# Mutating a nanobody against PaaY

The target was the bacterial phenylacetic acid degradation protein PaaY.

Target sequence: MTCYSLDGLTPVVHPTAFVHPTAVLIGDVIIGPGCYVGPLASLRGDFGRIVLEEGANLQDTCVMHGFPDSDTVVGRNGHIGHGAVLHGCRIGEDVLVGMNAVVMDYAEIGARSFVAATTFVKARFSCAEQSLVLGSPATVKRRLSDDEVAWKQAGTREYQQLAQRCRHGLVACEPLSEVEAGRPRISDSALRPKAGD

Starting nanobody, numbered sequentially along the chain: QLQLVESGGGLVQAGGSMRLSCAASGSIIDSTMGWHRQAPGKQRELVAAIFRKSANYDDSVKGRFTISRDNTKNTVYLQMNSLKVEDTAVYYCAREDFYPFDVEEYWGQGTQVTVSS

All structures and effects on binding were computed predictions, not measurements.

## Around the target's Glu148

The first design changed the binder's Phe51 to Glu, in CDR2. The phenylalanine had rested against the target's Asp147, Glu148, Trp151 and Lys194. The mutation was predicted to make the nanobody bind worse, so the starting design remained the baseline. The mutant could not be placed reliably on PaaY. Probably it suffered both from losing the ring and from bringing a negative charge up to two acidic residues.

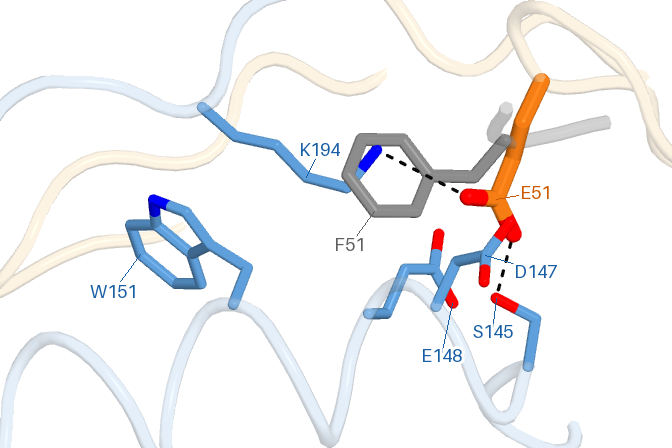
Phe51 to Glu, with the old side chain gray, the new one orange and target residues, including Asp147, Glu148 and Trp151, blue. Dashes in these pictures mark polar contacts in a single prediction; some don't hold up in repeat predictions, and the text doesn't count them.

Next came Thr32 to Gln, in the binder's CDR1, where threonine had hydrogen-bonded to the target's Glu148 and Lys194. According to the prediction, this made the binder far worse at holding the target, and it was dropped. No dependable arrangement of the complex emerged. Glutamine can also form hydrogen bonds, but its polar group sits farther from the backbone and may have overshot these partners.

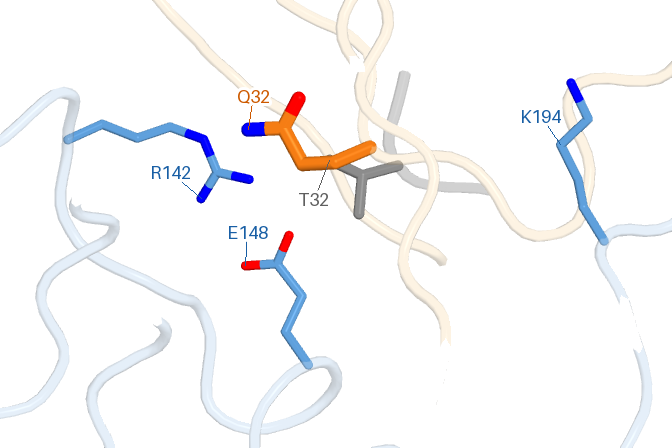
Thr32 to Gln beside the target's Arg142, Glu148 and Lys194.

## CDR3 and the target's loops

Two CDR3 mutations came together, Tyr99 to Leu and Phe101 to Tyr. Tyr99 had leaned on the target's Pro193. Phe101 had sat among the target's Gln59, Gly81, His82, Met99 and Tyr159, its backbone hydrogen-bonded to that of Met99. The pair greatly strengthened predicted binding, and this design became the baseline.

Tyr101 hydrogen-bonded to the target's Gln59 and His79, lay against Gln59, Gly81, His82, Gly98 and Met99, and switched its backbone bond to Ala117. Leu99 only grazed the target's Phe114 and Trp151, and the binder's Phe98 let go of the target's Lys194. Tyrosine keeps the ring while adding a hydroxyl for polar neighbours, a plausible source of the gain, although neither mutation was tried alone.

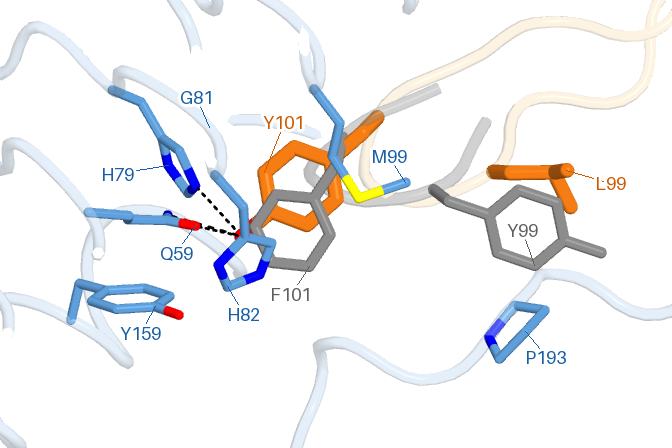
Tyr99 to Leu and Phe101 to Tyr, with target residues including Gln59, His79, Met99 and Pro193.

## Along CDR1

The next design combined Ser27 to Lys with Thr32 to Lys. Ser27 had no lasting contact with PaaY, while Thr32 hydrogen-bonded to the target's Glu148. This nanobody was expected to bind far worse, and the baseline stood. Lys27 found no partner, and Lys32 lay near the target's Arg142, which is also positive. The binder's Leu46 lost contact with Arg142, and its Ser54 lost part of its grip on the target's Asp147. Repulsion at position 32 may have shifted the binder, though a role for Lys27 could not be excluded.

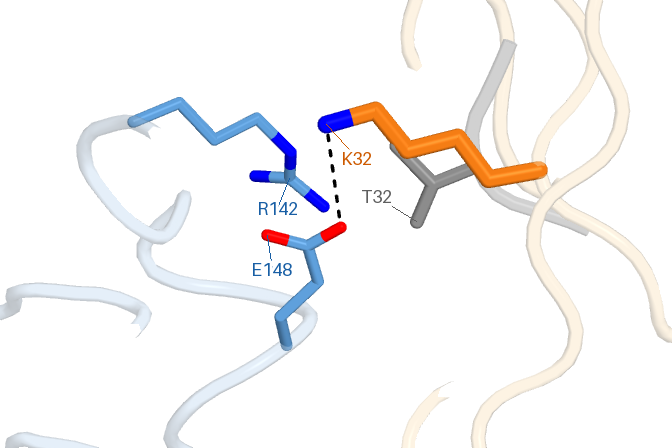
Thr32 to Lys near the target's Arg142 and Glu148.

Ser27 to Asp then changed that unengaged serine alone. In the prediction, the binder was about as good at holding the target as before, and the baseline kept serine. Asp27 also made no steady contact, though the binder's Asp30 now touched the target's Lys194. The position probably lay too far out for this change to matter.

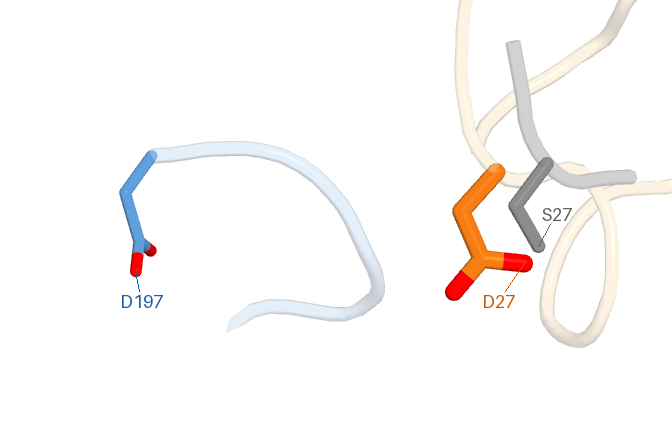
Ser27 to Asp, shown with the target's Asp197.

## The strand at Lys141 and the neighbouring helix

Glu105 to Asp shortened a CDR3 side chain that had formed a salt bridge with the target's Lys141. The computed effect was to weaken binding sharply, so glutamate stayed. The mutant's position on PaaY was uncertain. Aspartate has the same charge but one methylene fewer, which suggests that the bridge depended on reach as well as charge.

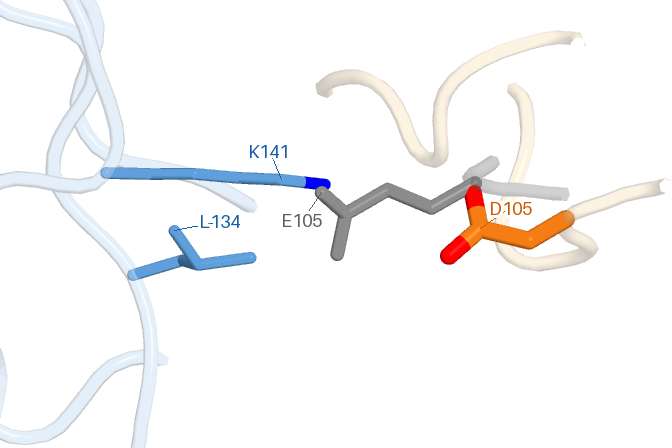
Glu105 to Asp near the target's Leu134 and Lys141.

Asp30 to Trp was paired with Thr32 to Asp. In the baseline, Asp30 had touched the target's Ala195, and Thr32 had bonded to its Glu148. The modelled nanobody bound far worse, and neither mutation was kept. There was no trustworthy complex from which to read contacts. Asp32 could have repelled Glu148, or the bulky tryptophan could have crowded the target's tail, or both.

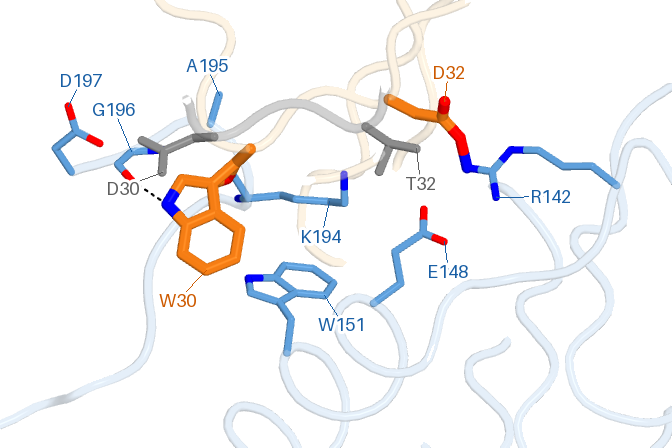
Asp30 to Trp and Thr32 to Asp, with target residues including Glu148, Lys194 and Ala195.

Thr32 to Gln returned, now on the baseline carrying Leu99 and Tyr101, again replacing a hydrogen-bond partner of the target's Glu148. According to the prediction, it left the binder far poorer at holding PaaY, and it was discarded. Once more, no reliable placement was found. The same loss in two backgrounds suggested a local need for threonine's short, hydroxyl-bearing side chain.

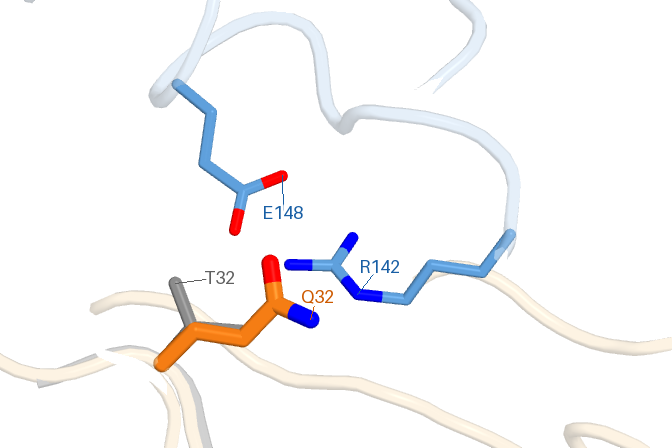
Thr32 to Gln, laid onto the earlier design's pose, with the target's Arg142 and Glu148.

Another design joined Lys53 to His, in CDR2, with Arg95 to Ser, in CDR3. The backbone of Lys53 had hydrogen-bonded to the target's Asp147, whereas Arg95 had no persistent target contact. Together they greatly weakened predicted binding and were left behind. The complex was too uncertain to show why. Lysine's charge may have suited the acidic helix, or Arg95 may have supported the shape of CDR3 from within the binder.

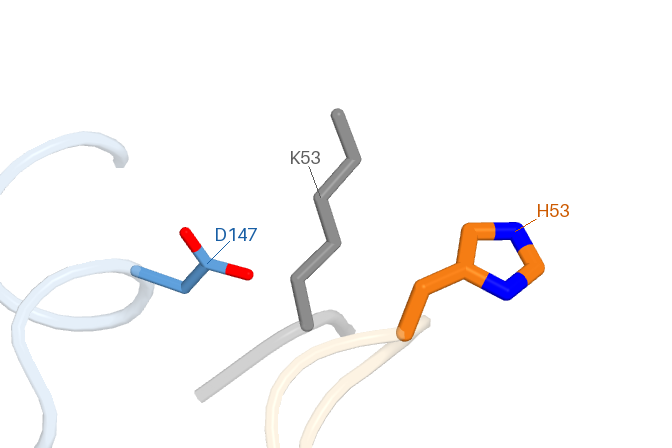
Lys53 to His beside the target's Asp147.

Asn56 to Ile replaced a CDR2 side chain that had hydrogen-bonded to the backbone of the target's Arg143. The nanobody was predicted to bind better, and Ile56 joined the baseline. The isoleucine nestled against the target's Arg143 and Ser145, while elsewhere the binder's Tyr101 lost its bond to the target's His79. An exposed hydrogen bond often earns little because water competes for it, so nonpolar packing may have been worth more here.

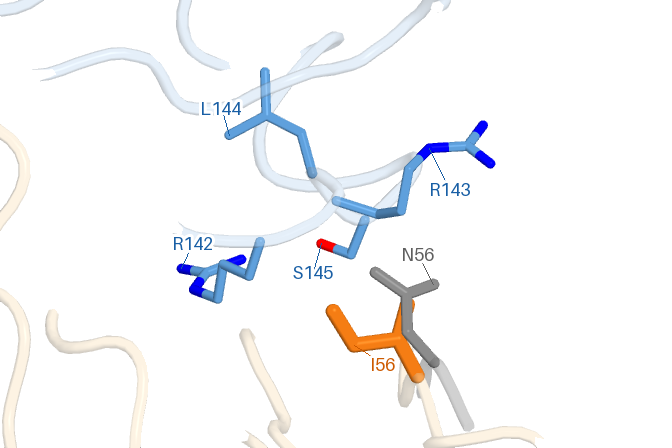
Asn56 to Ile alongside the target's Arg142, Arg143, Leu144 and Ser145.

## Around the target's Ala117

Asp102 to Tyr enlarged a CDR3 residue that had rested on the target's Ala117. The prediction had the binder holding the target far less well, so the baseline was unchanged. Tyr102 still touched Ala117, and the binder's Glu96 even gained a salt bridge to the target's Lys141. These contacts did not explain the loss.

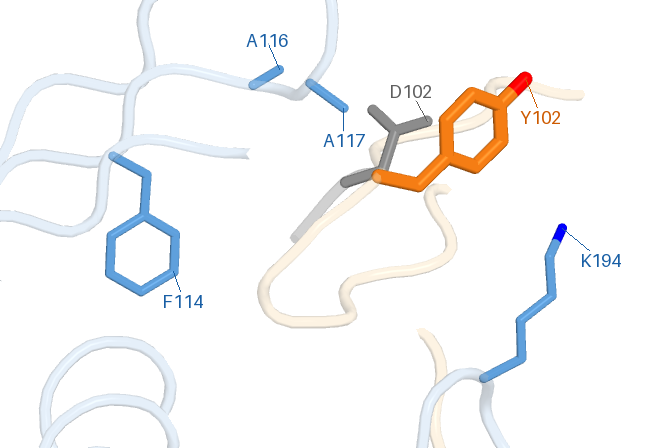
Asp102 to Tyr with the target's Phe114, Ala116, Ala117 and Lys194.

Tyr101 to Arg replaced the binder's ring that had hydrogen-bonded to the target's Gln59 and fitted against Gln59, Gly81, His82, Gly98 and Met99. Its effect on computed binding was a severe weakening, and tyrosine was retained. Arg101 kept only the backbone bond to the target's Ala117. The binder's Phe98 and Val103 parted from the target's Leu144 and Phe114, respectively, although its Phe51 regained the target's Trp151. A flexible, charged chain apparently could not fill the site as a flat ring did.

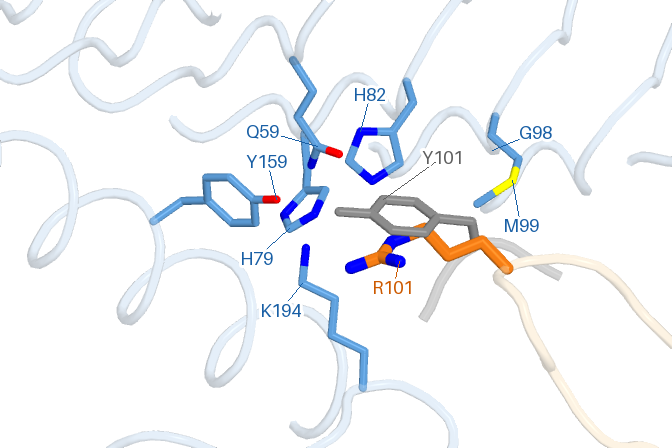
Tyr101 to Arg among target residues including Gln59, His82, Gly98 and Met99.

## The target's Asp147, Arg142 and Gln59

Arg52 to Tyr altered a CDR2 residue that had lain against the target's Asp147. The resulting nanobody was expected to bind much as before, and the baseline kept arginine. Tyr52 also lay against Asp147, and the binder's Phe51 picked up the target's Trp151. Arginine had shown no salt bridge here, which may explain why its charge was dispensable.

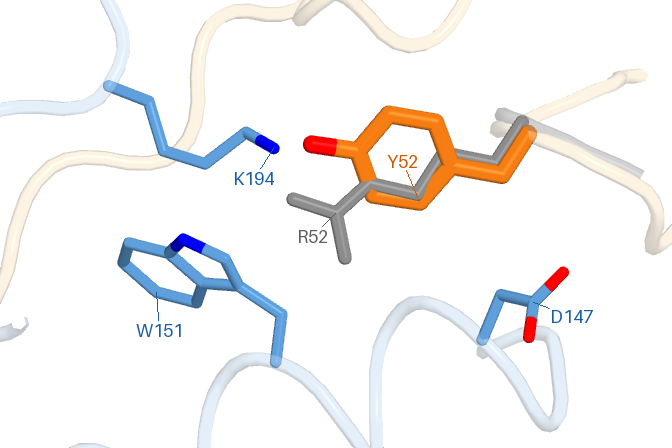
Arg52 to Tyr near the target's Asp147, Trp151 and Lys194.

Glu96 to Trp removed a CDR3 charge that had formed a salt bridge with the target's Arg142 while sitting close to its Glu148. According to the prediction, the binder was neither clearly better nor worse at holding the target, and the mutation was not adopted. Trp96 pressed against Arg142. The binder's Asp102 gained a hydrogen bond to the backbone of the target's Ala117, while its Arg52 and Val103 lost touch with the target's Asp147 and Phe114. New packing and relief from Glu148's repulsion may have offset the lost bridge.

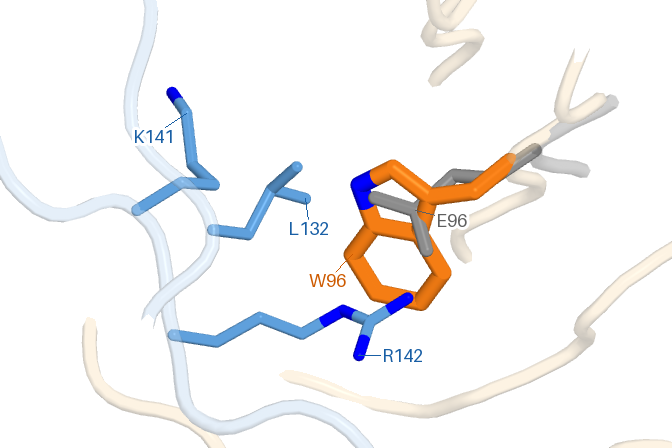
Glu96 to Trp beside the target's Leu132, Lys141 and Arg142.

Phe51 to Thr was combined with Tyr101 to Trp. Phe51 had contacted the target's Asp147 and Glu148, and Tyr101 had occupied its site by the target's Gln59, His82 and Met99. The pair weakened predicted binding and was not carried forward.

Trp101 kept tyrosine's contacts and added the target's Tyr159, while Thr51 kept both acidic neighbours and hydrogen-bonded to Asp147. However, the binder's Lys53 and Ser54 lost their backbone bonds to Asp147. Its Arg52 left Asp147 for the target's Gly196, and its Asp30 engaged Ala195 and Gly196. The smaller residue at 51 may have unsettled CDR2, but the effects of the two mutations could not be separated.

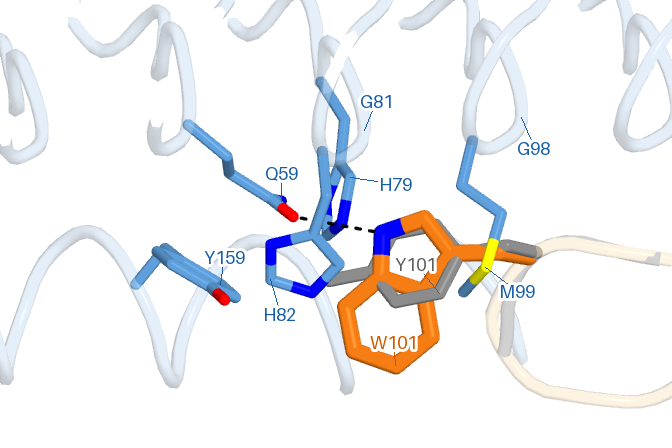
Tyr101 to Trp among target residues including Gln59, His82, Met99 and Tyr159.

## The whole interface

The best design carried Asn56 to Ile, Tyr99 to Leu and Phe101 to Tyr. It was predicted to bind far better than the starting nanobody, with a confidently modelled interface.

Final sequence: QLQLVESGGGLVQAGGSMRLSCAASGSIIDSTMGWHRQAPGKQRELVAAIFRKSAIYDDSVKGRFTISRDNTKNTVYLQMNSLKVEDTAVYYCAREDFLPYDVEEYWGQGTQVTVSS

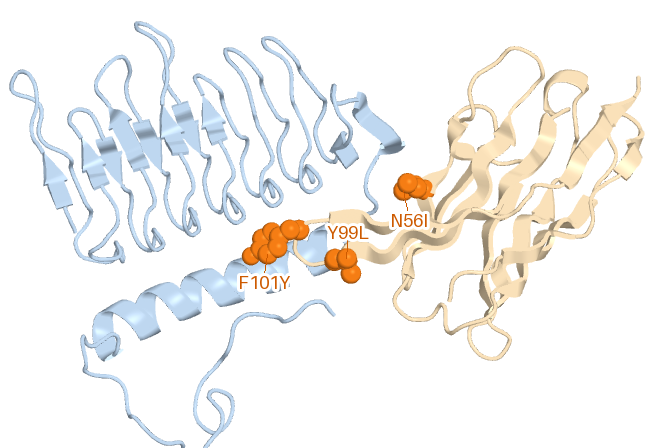
The final complex, with the target pale blue, the binder pale orange and side chains that differ from the start as orange spheres.

In CDR3, the predictions favored an aromatic ring at binder position 101, with the best result from a tyrosine hydrogen-bonded to the target's Gln59 and accompanied by Leu99. They also favored glutamate at 105, apparently for its reach to the target's Lys141. The binder's Phe98 covered the target's Phe114, Leu132, Leu144, Glu148 and Trp151, although no replacement tested its importance.

Along the target's acidic helix, the favored binder had a small hydrogen-bonding Thr32, a phenylalanine at 51, and the backbone of Lys53 and Ser54 bonded to the target's Asp147. Nearby, nonpolar Ile56 was preferred to asparagine. Binder positions 27, 52 and 96 each tolerated the one substitution tried there alone.

The predictions argued against an acid at binder position 51, glutamine at 32, arginine at 101, tyrosine at 102 and a shorter acid at 105. Either charge at 32 also looked risky, as did changing Lys53 and Arg95, though that evidence came only from paired mutations.